Substitutions in an antibody Fv modelled against a SUI1 domain-containing protein

The starting design is an antibody Fv that sits against a SUI1 domain-containing protein using both variable domains. All structures and binding effects described here are computed, not measured.

Target sequence: MSKKKNTSGIVYSTDPNFSFEREHRESAVTLPPAEQPLKVKLDTKKRAGKVVTLIDGFIGKDEDLEKLGKELKTKCGTGGSVKDGQVLIQGDYKDKIVKWLQDWGYKPALK

Starting design: VH: QVQLQESGPGLVKPSETLSLTCTVSGFSVSSYAWHWVRQAPGKGLEWLGVIYDDGGTDYNTPFTSRLTISVDTSKNQFSLKLSSVTAADTAVYYCARSHRNIINHWGQGTLVTVSS VL: EIVLTQSPDFQSVTPKEKVTITCRASQSLLRYLHWYQQKPDQSPKLLIKHVDILQSGIPSRFSGSGSGTDFTLTINSLEAEDAATYYCQQNYDDVWTFGQGTKLEIK

The prefixes H: and L: mark the heavy and light chains, and unprefixed residues belong to the target. Numbering is sequential along each chain and follows no antibody scheme.

In the heavy chain, H:Arg100 of CDR-H3 forms a salt bridge with Asp62 and H:His99 hydrogen-bonds to Asp84, while CDR-H2 meets Lys46 and Lys83. The light chain rests against Leu31, Pro37, Lys39 and Ile59, with salt bridges from L:Lys49 to Glu26 and from L:Asp94 to Lys41. Each mutant is built from, and compared with, the best design so far.

Mutant 1. H:N101K replaces a CDR-H3 asparagine that only grazes the target's Asp56. With this substitution, we see tighter predicted binding. The lysine forms a salt bridge with Asp56, which probably outweighs the loss of the L:Asp94 bridge to Lys41 as the Fv shifts. The substitution is carried forward.

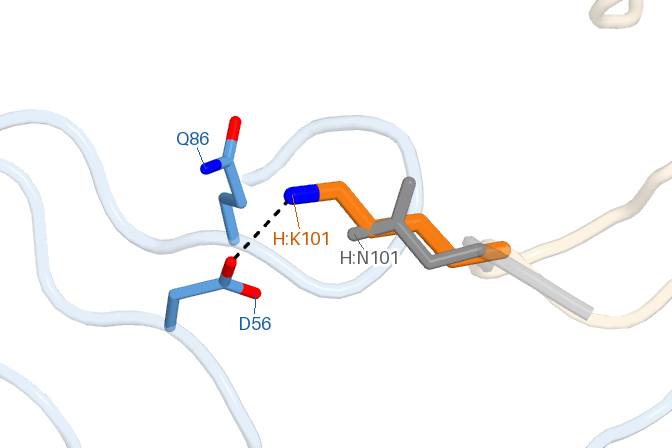
H:N101K beside the target's Asp56 and Gln86, with the old side chain gray, the new one orange and target residues blue. Only one of the repeated predictions is pictured each time, with dashes for its possible hydrogen bonds; only those that persist from model to model count as bonds in the text.

Mutant 2. H:G56F replaces a glycine with no stable contact, and H:R100Q replaces the arginine that engages Asp62, Gly85, Asp84 and the backbone of Phe58 and Gly60. Predicted target engagement is reduced, and neither is kept. The phenylalanine lies against Lys46. Glutamine retains several hydrogen bonds but cannot form the Asp62 salt bridge, a plausible cost that this pair does not isolate.

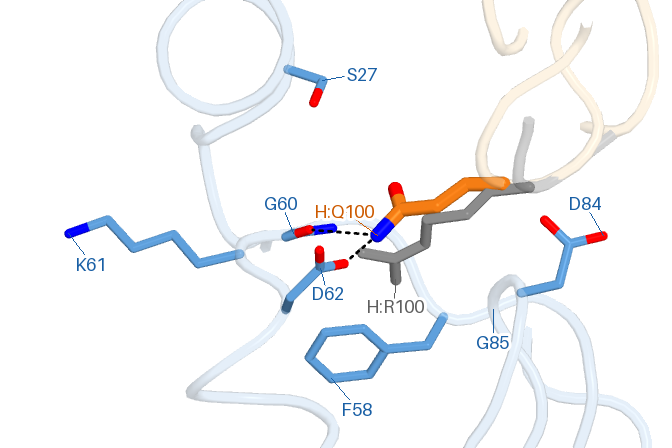
H:R100Q with Phe58, Gly60, Asp62, Asp84 and Gly85.

Mutant 3. H:D53R reverses a charge paired with Lys83, while L:Y92F alters a tyrosine lying against Lys39. Modelled in complex, this mutant is seemingly no different as a binder and is set aside. The arginine pairs with Asp84, and phenylalanine preserves the backbone hydrogen bond to Lys39, so one salt bridge may simply stand in for another.

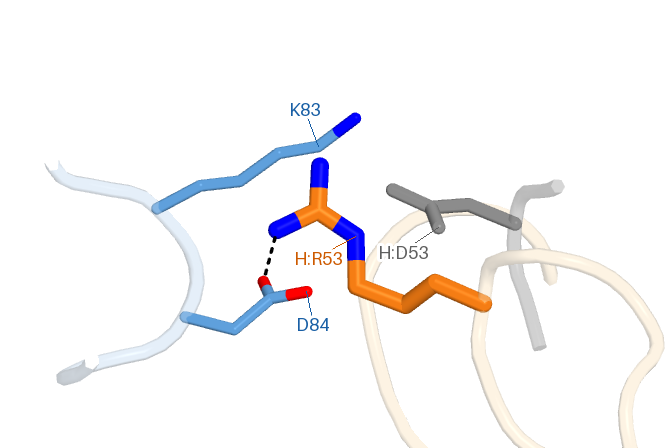
H:D53R with Lys83 and Asp84.

Mutant 4. H:Y52D and H:G56D place aspartates at two CDR-H2 positions that lack steady contacts. In the prediction, this looks like an improvement, and both are retained. Each forms a salt bridge with Lys46, and H:Asp56 also rests against Lys45. In the adjusted pose, H:Asp54 pairs with Lys83 and L:Asp94 regains Lys41. An acidic loop appears to suit these lysines, although the credit cannot be divided between the substitutions.

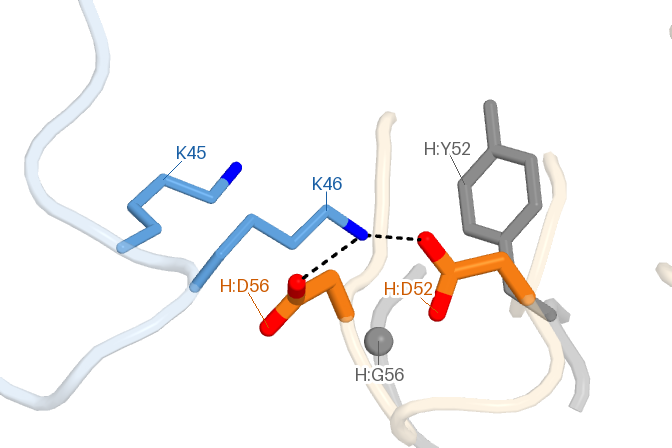
H:Y52D and H:G56D with Lys45 and Lys46.

Mutant 5. H:R100N shortens and neutralises the residue that reaches Asp62 and the Gly60 backbone. If we introduce it, predicted binding loosens, so arginine stays. Asparagine hydrogen-bonds to Asp62 and the Gly85 backbone, but the salt bridge and Gly60 bond disappear, as do two CDR-H2 bridges to Lys46. Polarity alone seems an inadequate replacement for arginine's charge and reach.

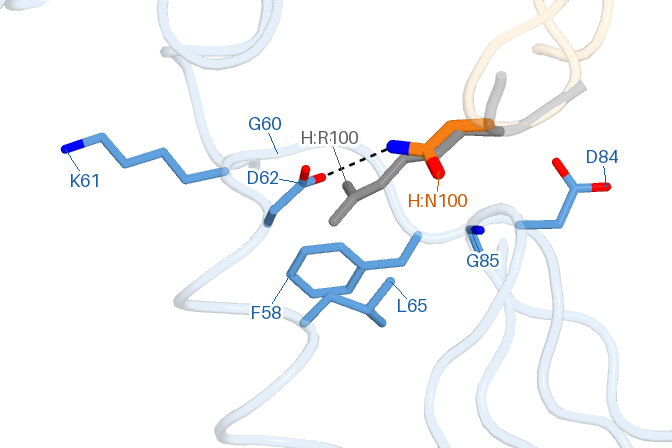
H:R100N with Gly60, Asp62, Asp84 and Gly85.

Mutant 6. H:F27P replaces a CDR-H1 phenylalanine that brushes Asn17, and H:D53S removes an aspartate paired with Lys83. Computed engagement improves, and both are carried forward. Proline makes no lasting contact and serine scarcely reaches Lys83, while the Fv shifts and H:Asp54 settles against Lys46. These contacts do not readily explain the gain.

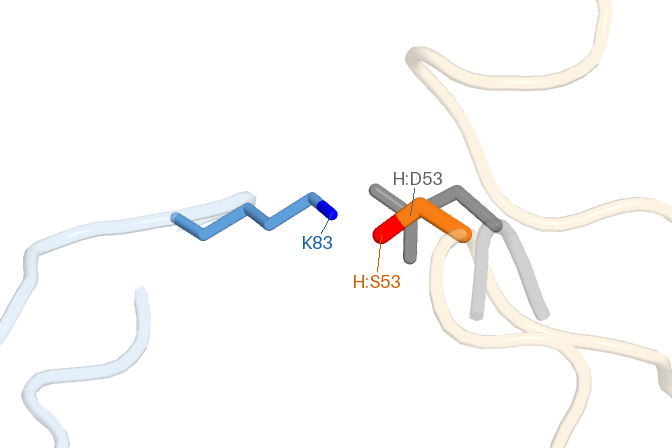
H:D53S with Lys83.

Mutant 7. H:H99R replaces a CDR-H3 histidine now in only marginal contact with His24 and Asp84. The modelled mutant seems to bind about as well as before and is not adopted. Arginine forms salt bridges with Glu26 and Asp62. The cost of desolvating and ordering a long charged side chain may cancel their benefit.

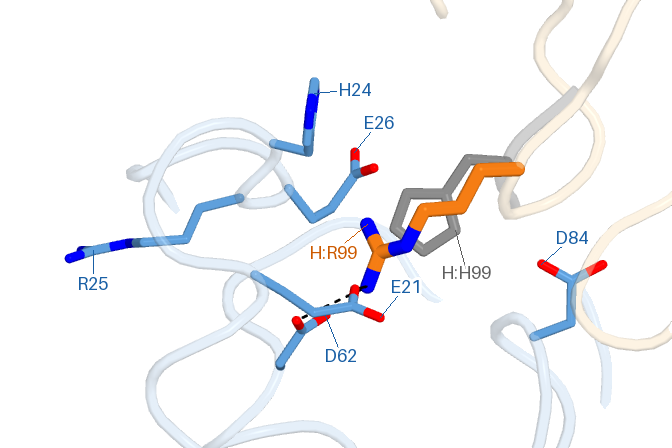
H:H99R with His24, Glu26, Asp62 and Asp84.

Mutant 8. H:H99R changes the same lightly engaged histidine, and H:K101N removes the lysine paired with the target's Asp56. The predicted result looks like a wash, and neither is kept. Arginine only skims Glu23 and Asp84, and asparagine has no stable partner. The contacts do not explain why losing the bridge is tolerated; the lysine's value may depend on the surrounding sequence.

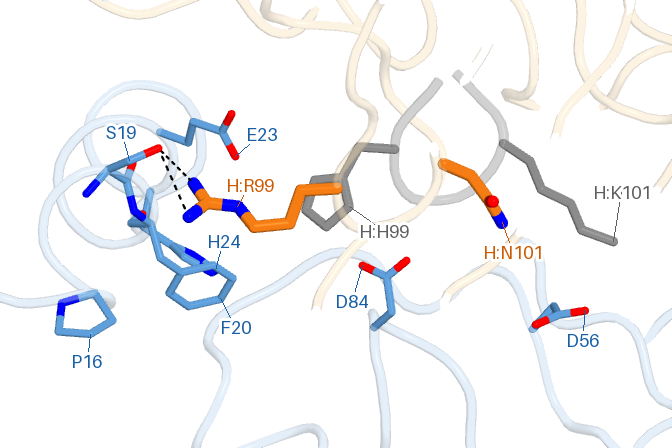
H:H99R and H:K101N with the target's Glu23, His24, Asp56 and Asp84.

Mutant 9. H:H99Q alters the histidine near His24 and Asp84, while L:H50L replaces a CDR-L2 histidine resting on Ile59. With both, we see much looser predicted binding, and they are discarded. Glutamine grazes Asp84 and leucine still meets Ile59, but H:Asp54 loses Lys46 and L:Leu30 loses Pro37. Since the heavy-chain position tolerates arginine, L:H50L is the likelier cause, though it is not tested alone.

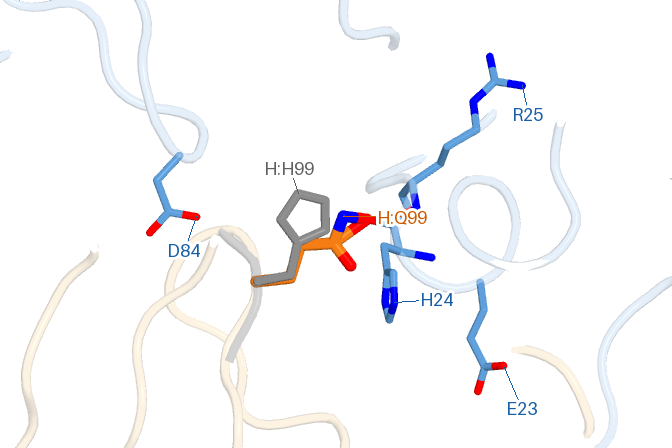
H:H99Q with Glu23, His24, Arg25 and Asp84, the earlier binder superposed on the new pose.

Mutant 10. L:Y32T replaces a CDR-L1 tyrosine that hydrogen-bonds to the Pro37 backbone and lies against Pro37, Lys39 and Gly57; L:D94S removes the CDR-L3 partner of Lys41. Predicted engagement falls sharply, and the pair is rejected. Neither small side chain holds a contact, and two heavy-chain bridges to Lys46 are lost. Either substitution could contribute, one by removing a broad ring and the other a charge.

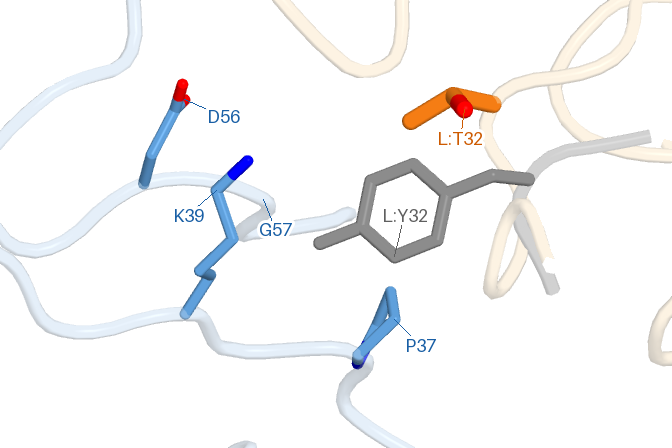
L:Y32T with the target's Pro37, Lys39, Asp56 and Gly57.

Mutant 11. H:D56F replaces the aspartate contacting Lys45 and Lys46, and H:H99R again changes the histidine near His24 and Asp84. In the model, binding is seemingly unchanged, and neither is adopted. Phenylalanine lies against Lys46 and Arg47, while arginine engages His24 and Asp62. H:Asp58 pairs with Lys46 as H:Asp52 and H:Asp54 release it, so the new contacts may offset the lost ones.

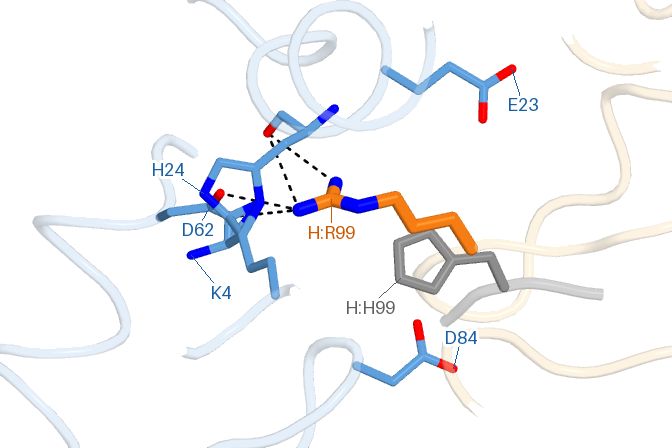
H:H99R with Glu23, His24, Asp62 and Asp84.

Mutant 12. H:D56G deletes the side chain that rests on Lys45 and pairs with Lys46. The prediction looks like a step backward, so aspartate remains. Glycine hardly reaches Lys46, and H:Asp54 also loses that lysine, although H:Asp58 picks up Lys45. The position seems to benefit from a side chain that engages this patch, though mutant 11 suggests it need not always be acidic.

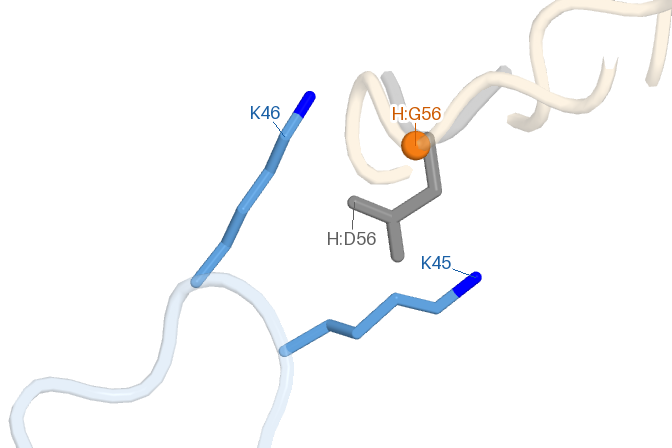
H:D56G with Lys45 and Lys46.

Mutant 13. H:R100T puts a short, branched residue in place of the arginine spanning Gly60, Asp62, Asp84 and Gly85. If we introduce it, predicted binding becomes far looser, and it is rejected. Threonine keeps the Asp84 and Gly85 contacts but reaches neither Gly60 nor Asp62, and two bridges to Lys46 break. Losing Asp62 entirely may explain why it fares worse than asparagine.

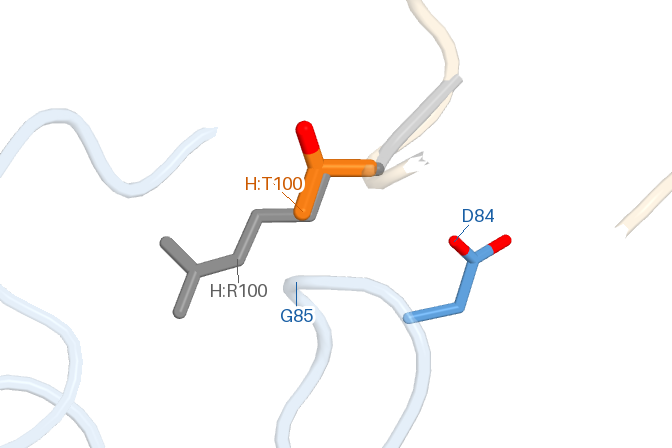
H:R100T with Asp84 and Gly85, the earlier binder superposed on the new pose.

Mutant 14. H:D52Y removes an aspartate paired with Lys46, and L:Y92W enlarges the ring beside Lys39. Computed engagement is reduced, and neither is kept. Tryptophan preserves the Lys39 contacts, whereas the new tyrosine finds no steady partner and H:Asp54 loses its bridge to Lys83. This points to the missing acid, without excluding a cost from tryptophan.

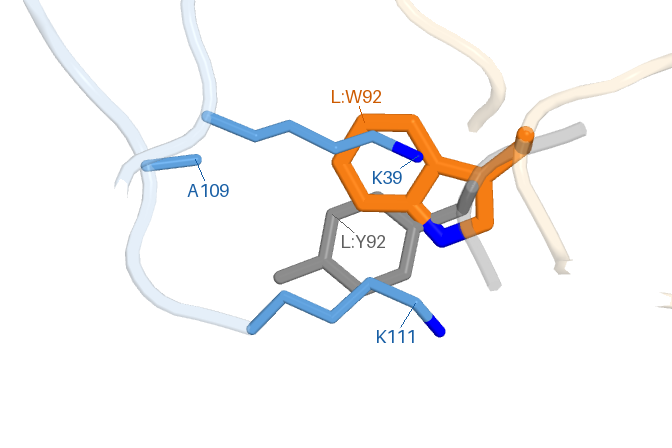
L:Y92W with Lys39, Ala109 and Lys111.

Mutant 15. H:Y32H changes a CDR-H1 tyrosine that brushes His24, and L:K49I changes a framework lysine that no longer holds a target contact. The modelled mutant is seemingly a weaker binder and is set aside. Neither new residue engages the target, but the Fv moves and L:Arg31 leaves Ile59. The direct contacts offer little explanation.

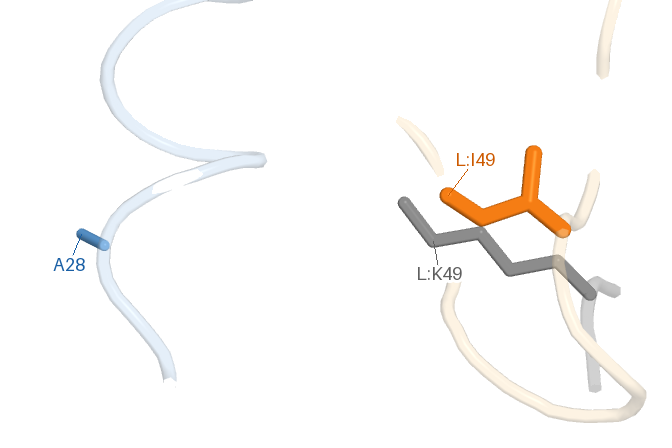
L:K49I with Ala28.

Mutant 16. L:Y32F removes only the hydroxyl from the tyrosine bonded to the Pro37 backbone. In the prediction this looks like a setback, so tyrosine stays. Phenylalanine still lies against Lys39 and Gly57 but loses both the hydrogen bond and the packing at Pro37. The hydroxyl probably helps position the ring as well as supplying a polar contact.

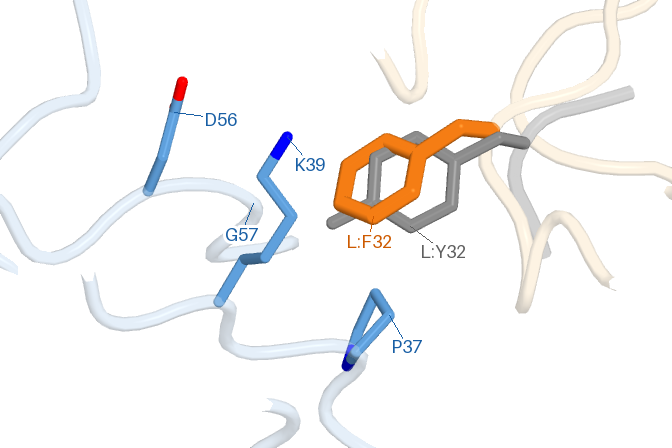
L:Y32F with the target's Pro37, Lys39, Asp56 and Gly57.

Mutant 17. L:Y32L and L:Y92E replace the two tyrosines that meet Lys39, the first of which also contacts Pro37 and Gly57. With both, we see far looser predicted binding, and neither is retained. Leucine only grazes Pro37, glutamate keeps just its backbone hydrogen bond to Lys39, and two bridges to Lys46 disappear. H:Asp56 also approaches the like-charged Asp43. Lost aromatic packing is a likely contributor.

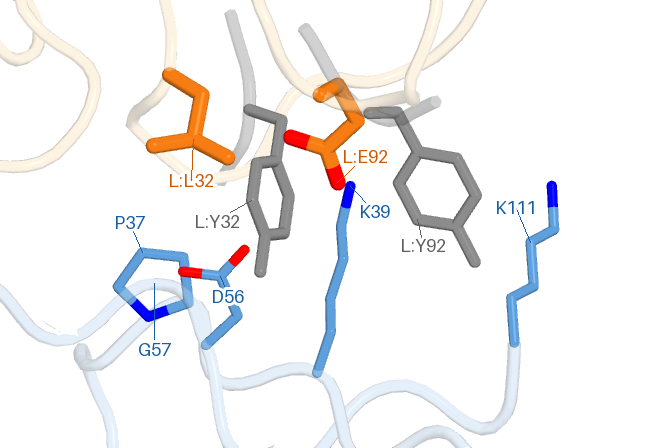
L:Y32L and L:Y92E with Pro37, Lys39, Gly57 and Lys111.

Mutant 18. H:D52N neutralises a partner of Lys46, and H:R97K changes a CDR-H3 arginine in slight contact with His24. Predicted engagement is reduced, and the pair is not kept. Lysine pairs with Glu23 and H:Asp56 with Lys45, but asparagine holds no contact and H:Asp54 loses both its salt bridges. Together with mutant 14, this suggests that the charge of H:Asp52 matters, although neither isolates it.

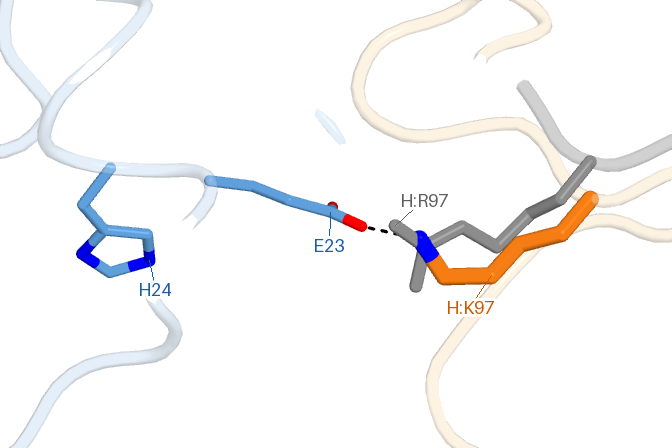
H:R97K with Glu23 and His24.

The best design overall is mutant 6, which carries H:F27P, H:Y52D, H:D53S, H:G56D and H:N101K. It is predicted to bind far better than the starting design, and its interface is modelled with confidence.

Final design: VH: QVQLQESGPGLVKPSETLSLTCTVSGPSVSSYAWHWVRQAPGKGLEWLGVIDSDGDTDYNTPFTSRLTISVDTSKNQFSLKLSSVTAADTAVYYCARSHRKIINHWGQGTLVTVSS VL: EIVLTQSPDFQSVTPKEKVTITCRASQSLLRYLHWYQQKPDQSPKLLIKHVDILQSGIPSRFSGSGSGTDFTLTINSLEAEDAATYYCQQNYDDVWTFGQGTKLEIK

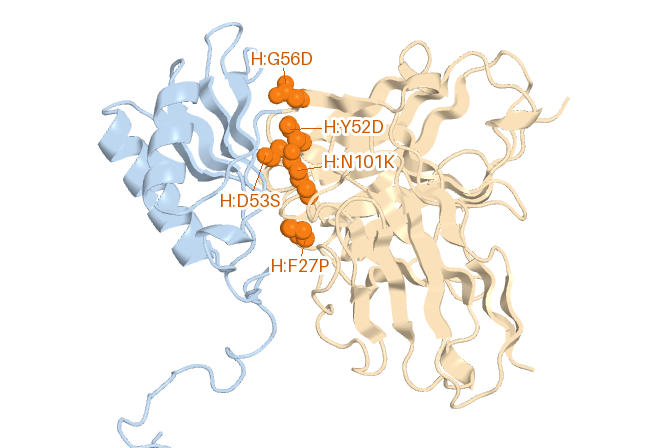
The final complex, with the target pale blue, the binder pale orange and side chains that differ from the start as orange spheres.

Against this target, the predictions most clearly favor two side chains. H:Arg100 supplies the length and positive charge to reach Asp62 and the Gly60 backbone, and L:Tyr32 supplies a ring for Pro37, Lys39 and Gly57 together with a hydroxyl for the Pro37 backbone. They also favor an acidic CDR-H2, with H:Asp52, H:Asp54 and H:Asp56 facing the group of Lys45, Lys46 and Lys83. H:Lys101 opposite the target's Asp56 helps in the starting design but is not needed in every context. L:His50 on Ile59, an aromatic residue at L:92 and L:Asp94 beside Lys41 are sensible to preserve, although that evidence comes from paired substitutions.

The predictions disfavor shorter neutral residues at H:100, loss of the ring or hydroxyl at L:32, glycine at H:56 and, less certainly, a neutral residue at H:52. Additional salt bridges, such as those from arginine at H:99, do not necessarily improve predicted binding, so each new contact should be weighed against what the rest of the interface retains.